The target is a phosphohydrolase from Eubacteriales.

Target sequence: MLNQSQLILEMSDYLANDPRRIHHFLKVLGFAQAISSCEQLDPCTATILETAAIVHDIGSKISEAKYGQSNGKLQEQEGPAEARKVLESLDYPSNIIDRVCYLVAHHHTYNTIAGLDYQVLIEADFLVNAYDRSLSPESIQSFGSRYFKTQTGKYLLERLYLKDHRT

Starting binder sequence: MMTFEDFVEVILADPEDDGNALSSAMSYYPGPEINAAFRLLDDFDEAEASGVSPEEVQRRREAAGERYLAEVAAWRAAQ

All structures here are computed, and each change in binding reflects how a structure prediction model rates the mutant's interface, with nothing measured.

The first mutant, N35R/D42N, is expected to reduce affinity relative to the starting design, which is the template until a mutant improves on it. In the template's third helix, Asn35 hydrogen-bonds to target Ser136 and Ser139, while Asp42 hydrogen-bonds to target Ser142 and forms a salt bridge with Arg146. The mutant cannot be placed reliably on the target. Arginine may be too long for the serine site, and asparagine lacks the charge for a salt bridge, but their effects cannot be separated.

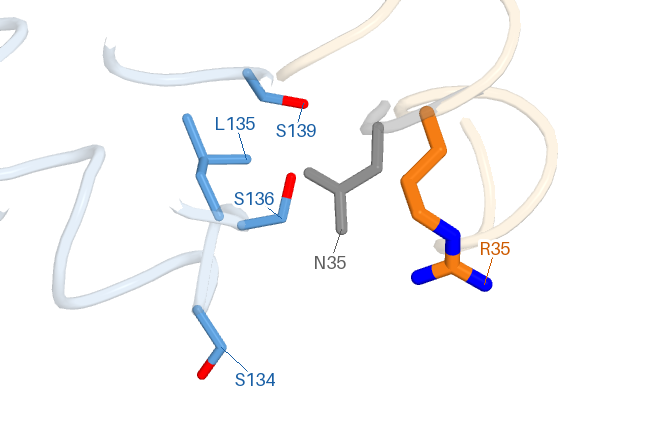
N35R beside target Ser136 and Ser139, with the old side chain in gray, the new one in orange and target residues in blue. Dashes in these pictures mark polar contacts in a single prediction; the text follows the consensus of the predictions, so the two can differ.

G31N should leave predicted affinity about the same. In helix 3, Gly31 only grazes target Arg133, whereas asparagine hydrogen-bonds to the backbone of Arg133 and Ser134. However, binder Met26, Ser27 and Tyr28 lose contacts, which may cancel the gain. The template keeps glycine.

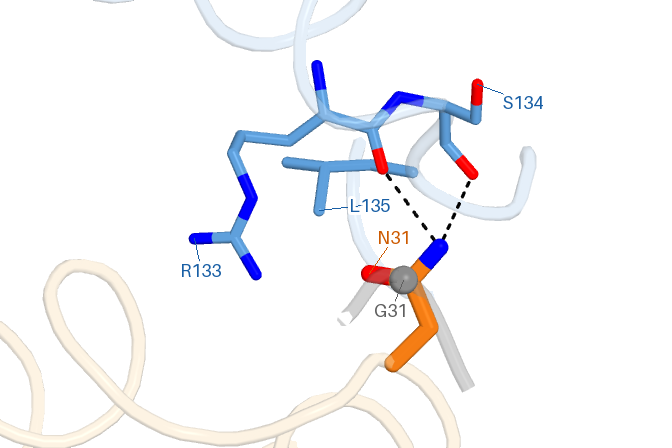
G31N with target Arg133, Ser134 and Leu135.

Lower affinity is expected for D42Q. No dependable binding geometry emerges to replace the links from Asp42 to target Ser142 and Arg146. Glutamine can still form hydrogen bonds, but it is longer and neutral, suggesting that this site prefers a short, charged side chain.

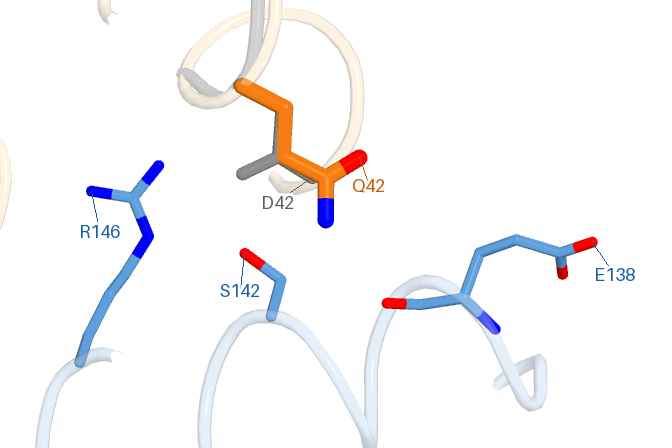
D42Q laid onto the template's pose, with target Glu138, Ser142 and Arg146.

The double substitution S23G/Y29N is expected to enhance affinity. In helix 2, Ser23 rests against target His108 and hydrogen-bonds to its backbone; glycine gives this up and only brushes His108 and Tyr110. In the following loop, Tyr29 scarcely reaches target Arg133, while Asn29 bonds to it through its own backbone. Binder Asn20 also gains packing against target Asn111, and binder Met26 exchanges target Asn129 for Phe143. Smaller side chains may let the helix settle differently, although neither substitution can be credited alone. Both pass into the new template.

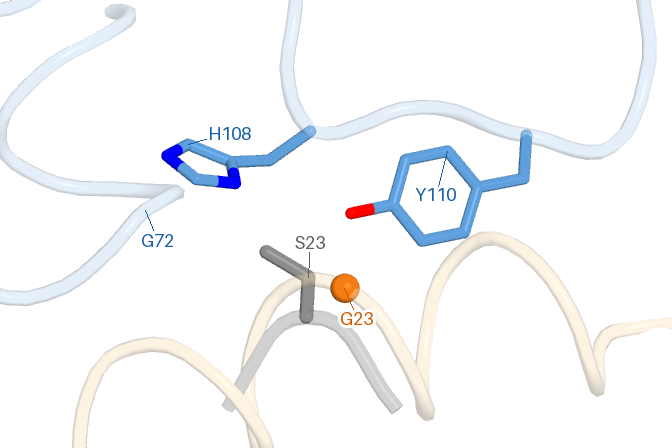
S23G with target Gly72, His108 and Tyr110.

With D17A/N29Q, predicted affinity falls sharply. Binder Asp17, in helix 2, has only marginal contact with target Asn111, and binder Asn29 uses its backbone to bond to target Arg133. Neither side chain looks essential, yet the mutant's placement is uncertain, so the contacts leave this large loss unexplained.

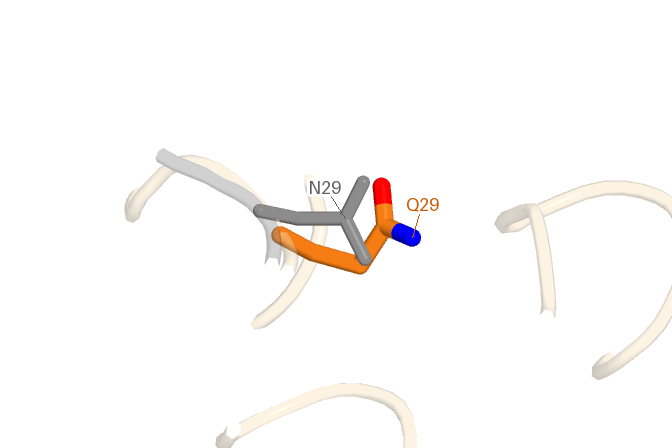
N29Q, with no target residue close enough to be drawn.

Y28F/F38Q makes little difference to expected affinity. The ring at binder position 28, in helix 2, shifts from target Gln69 and Asn71 to Ser70. In helix 3, Phe38 lies against target Ser139, Ser142 and Phe143; glutamine retains the packing with Ser139 and Phe143 and adds a hydrogen bond to the Ser139 backbone. Among other shifts, binder Leu22 gains packing and binder Asp18 loses its salt bridge to target Arg146. Gains and losses may balance, and neither substitution is kept.

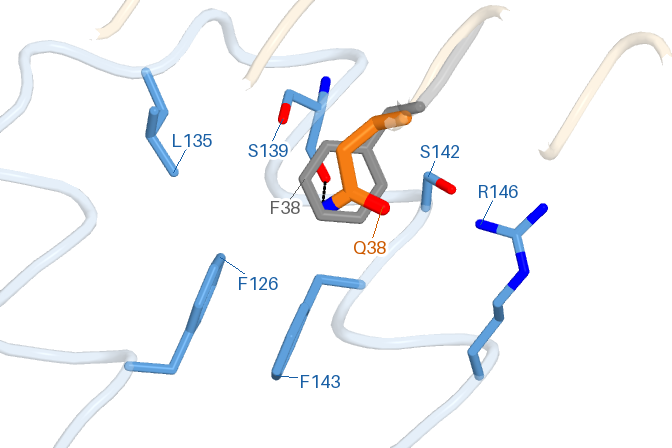
F38Q among target Phe126, Ser139, Ser142 and Phe143.

N35E is expected to reduce affinity. The template's Asn35 hydrogen-bonds to target Ser139 and to both the side chain and backbone of Ser136, whereas the mutant has no well-defined position on the target. An amide both donates and accepts hydrogen bonds. Glutamate only accepts them and reaches farther, so it probably fits this network poorly.

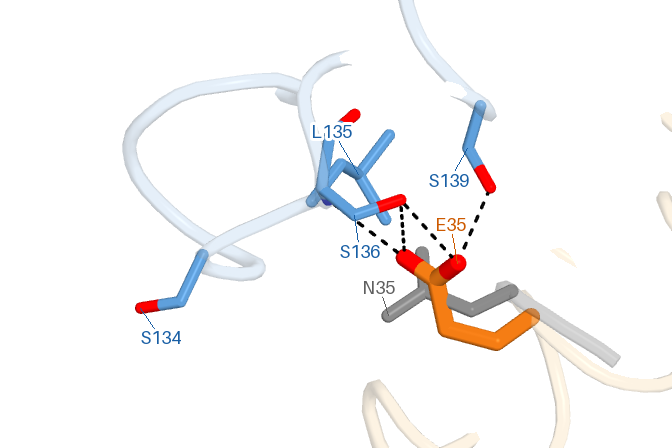
N35E beside target Leu135, Ser136 and Ser139.

The prediction for L41F is weaker binding. In helix 3, Leu41 lies against target Arg146 and hydrogen-bonds to it through its own backbone, but phenylalanine hardly engages that arginine. Binder Asp18 also loses its salt bridge, and binder Gly19 and Asn20 lose contacts with target Asn111. The bulkier ring may disturb the seating of both helices.

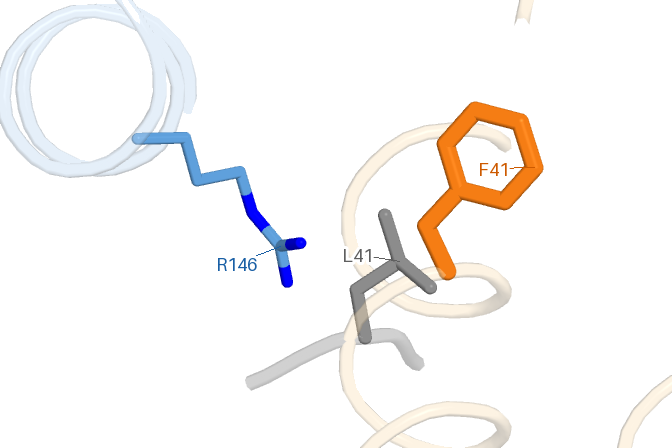
L41F next to target Arg146.

A large drop in affinity is expected from D42Y. Tyrosine cannot reproduce the salt bridge from Asp42 to target Arg146, and its ring may crowd the spot where aspartate bonds to target Ser142. This is inferred from chemistry, because the modelled complex is too uncertain to show new contacts.

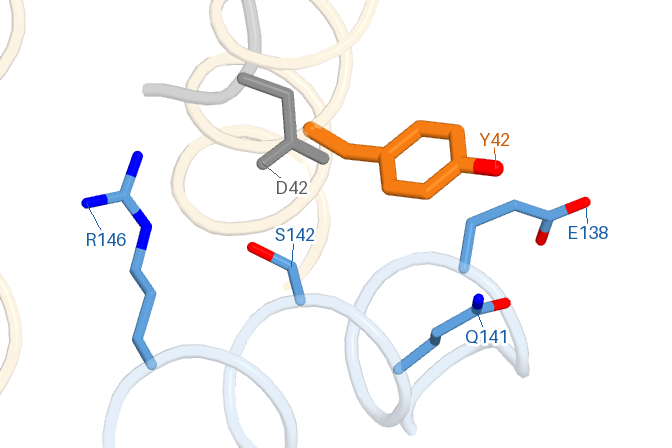
D42Y with target Glu138, Gln141, Ser142 and Arg146.

F38Y is predicted to reduce affinity. It adds only a hydroxyl to the ring that meets target Ser139, Ser142 and Phe143, yet the binder no longer takes up a reliable pose. Polarity alone is an unlikely cause, since glutamine is tolerated here alongside Y28F. More plausibly, the rigid ring holds its hydroxyl where there is no room or bonding partner.

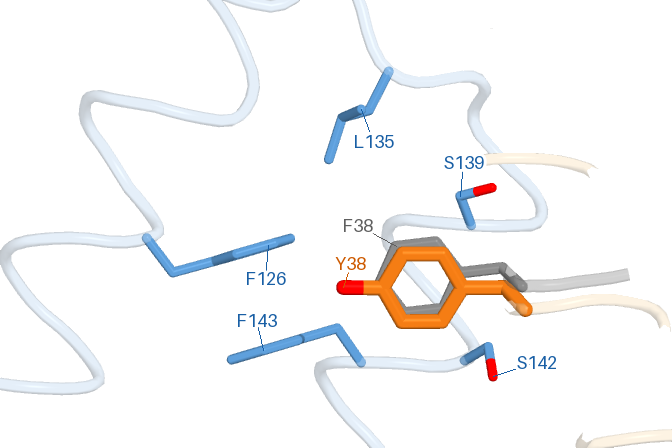
F38Y among target Phe126, Leu135, Ser139, Ser142 and Phe143.

Y28D is expected to enhance affinity greatly. Tyr28 leans on Gln69 and Asn71 in a target loop, while aspartate keeps the Asn71 contact and adds a hydrogen bond to the backbone of target Gly72. A short carboxylate is well suited to accepting a bond from a backbone NH, which may explain the gain. The improvement comes even though binder Asp18 loses its salt bridge to target Arg146. This mutant becomes the template, now carrying S23G/Y28D/Y29N.

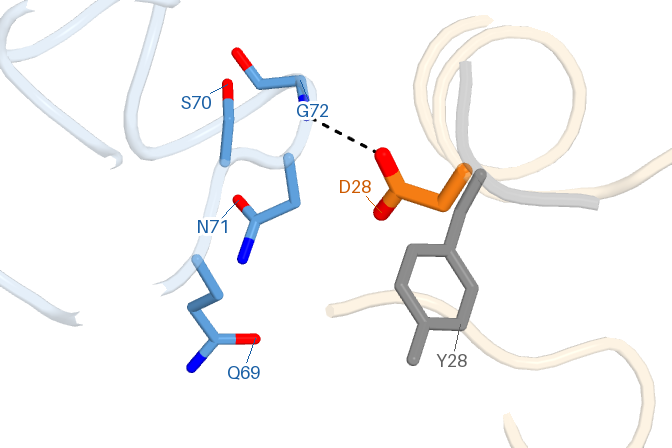
Y28D beside target Gln69, Ser70, Asn71 and Gly72.

On this template, F38Y lowers expected affinity steeply. Phe38 still sits against target Ser139, Ser142 and Phe143, and tyrosine again leaves the binder's placement unresolved. The improvement at binder position 28 evidently does not make the hydroxyl acceptable.

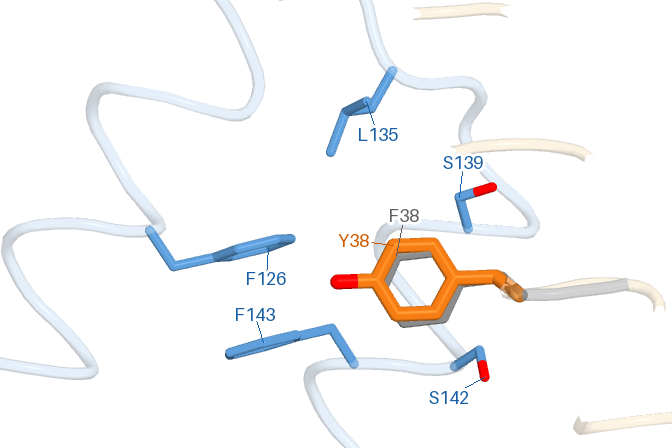
F38Y in the Asp28 template, with target Ser139, Ser142 and Phe143.

D28E is expected to reduce affinity markedly. Like aspartate, glutamate contacts target Asn71 and hydrogen-bonds to the Gly72 backbone, so the contacts do not account for the difference. The extra methylene may impose strain or cost more to immobilize. Negative charge alone is not enough here.

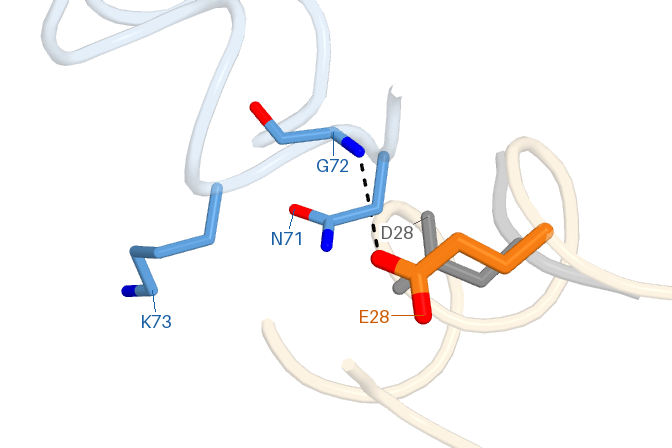
D28E with target Asn71, Gly72 and Lys73.

Predicted affinity holds steady with I34V. In helix 3, isoleucine and valine both rest against target Leu135, so the smaller branched side chain appears sufficient for this hydrophobic contact. Ile34 stays in the template.

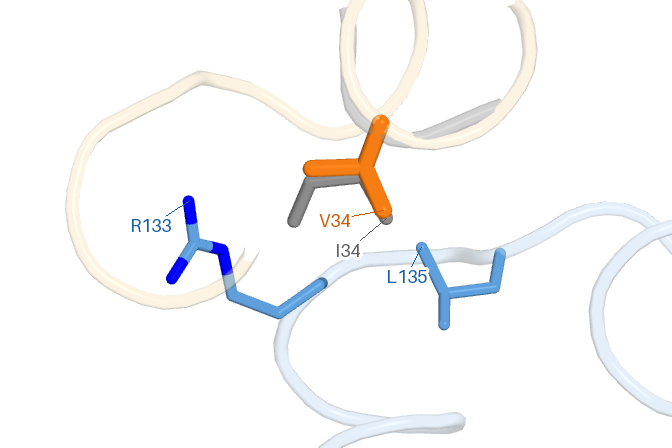
I34V near target Arg133 and Leu135.

For N20S/D28Y, much weaker binding is expected. Binder Asn20 packs against target Asn111 and bonds to it through its backbone, whereas serine only skims nearby target residues such as His108 and Tyr110. Tyr28 packs against target Ser70 and Asn71 and bonds to their backbones, but lacks aspartate's bond to Gly72. Binder Gly19, Ser27 and Asn29 also lose hydrogen bonds, although Ser27 finds another with target His108. Reversing Y28D probably contributes, while the share due to N20S is unknown.

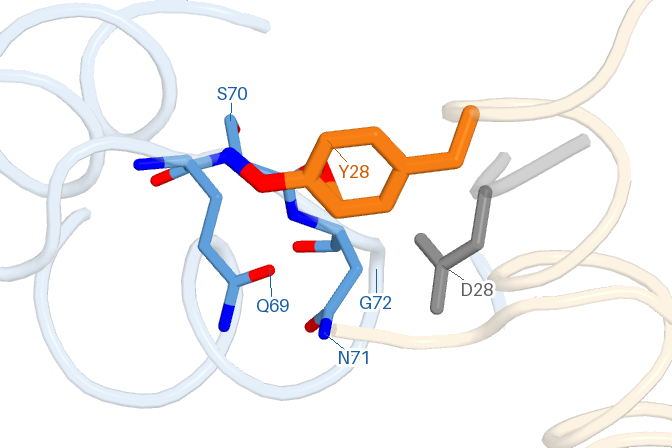
D28Y beside target Gln69, Ser70, Asn71 and Gly72.

D17T/N35S brings a large loss of predicted affinity. In this template Asp17 hydrogen-bonds to target Asn111, which threonine hardly reaches. Serine at binder position 35 keeps the bond to target Ser139 but loses the bonds and packing with Ser136, perhaps because it is too short to span both. New bonds from binder Asp18 and Asn20 to target Asn111 do not compensate, and either substitution could be responsible.

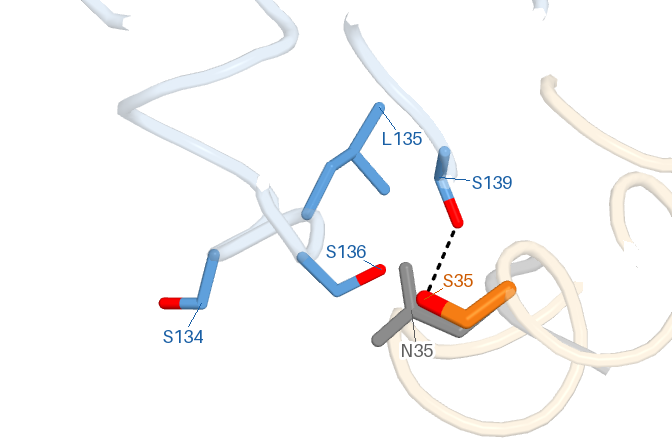
N35S with target Ser134, Leu135, Ser136 and Ser139.

M1Y/D42Q is expected to reduce affinity substantially. At the binder's N terminus, tyrosine packs against target Asn71, which methionine only grazes. Gln42 remains near target Ser142 and Arg146 but makes neither the hydrogen bond nor the salt bridge of Asp42. Because D42Q is unfavorable alone on the starting design, it probably contributes here. Binder Asp18 regains its salt bridge to Arg146 without rescuing the mutant.

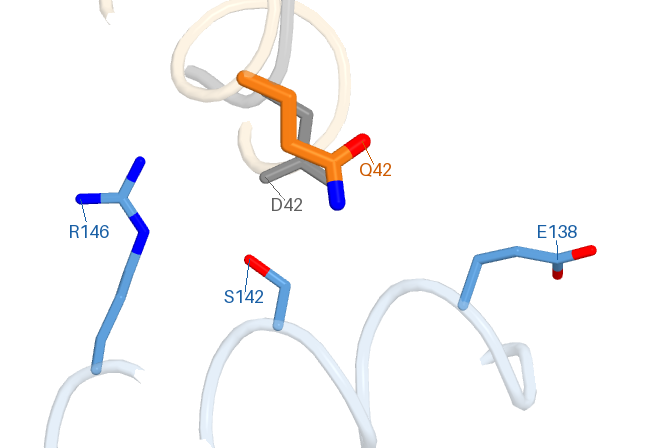
D42Q with target Glu138, Ser142 and Arg146.

Higher affinity is expected for D18I. In this template Asp18, in helix 2, makes only glancing contact with target Asn111, Arg146 and Tyr147, and isoleucine is similarly peripheral to Asn111 and Tyr147. Its own contacts therefore explain little, but binder Leu22 gains packing against target Tyr110. Replacing an unpaired charge with a hydrophobic group may favor packing on this aromatic patch. The substitution is kept.

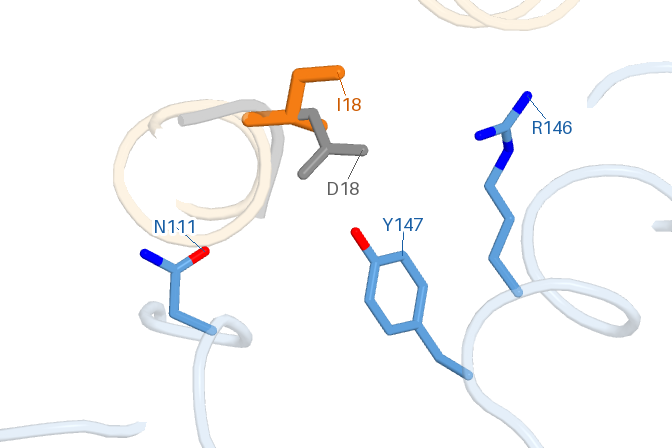
D18I near target Asn111, Arg146 and Tyr147.

The best design overall is thus D18I/S23G/Y28D/Y29N, which has a confidently modelled interface and is predicted to bind far more strongly than the starting design.

Its sequence is: MMTFEDFVEVILADPEDIGNALGSAMSDNPGPEINAAFRLLDDFDEAEASGVSPEEVQRRREAAGERYLAEVAAWRAAQ

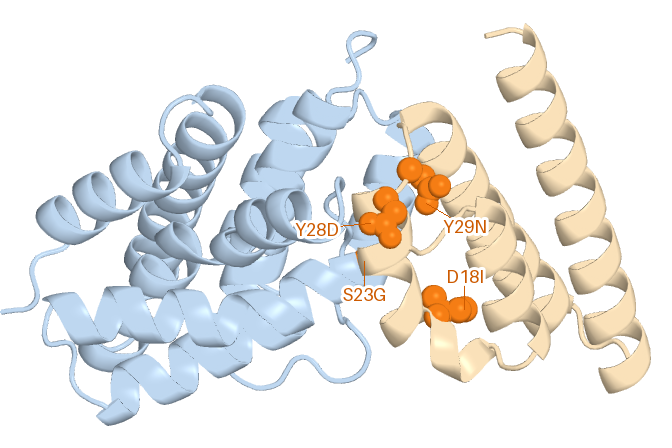
The whole final complex, with the target in pale blue, the binder in pale orange and side chains that differ from the start as orange spheres.

The predictions favor a binder that meets this target with two helices. On helix 3, they call for a short amide, Asn35, to span target Ser136 and Ser139, and a short acid, Asp42, to engage target Ser142 and Arg146. Binder Leu41 and Asp45 also hold that arginine. Binder Phe38 packs against the target helix around Phe143, with glutamine tolerated in one double mutant, and either isoleucine or valine at position 34 covers target Leu135.

On helix 2, the clearest preference is for aspartate at position 28, facing target Asn71 and Gly72. Binder Leu22 and Met26, which are never varied, supply hydrophobic contact with target Tyr110, Tyr147, Phe126 and Phe143, while the binder's backbone bonds to target Asn111 and Arg133. Gly23 and the adjoining loop's Asn29 are favored as a pair, and isoleucine is preferred to an unpaired aspartate at position 18.

The predictions argue against glutamine or tyrosine at binder position 42, glutamate at 35, tyrosine at 38, phenylalanine at 41, and glutamate or tyrosine at 28. They favor side chains matched to their sites in size as well as chemistry, since even one added methylene or hydroxyl can cost much of the expected affinity.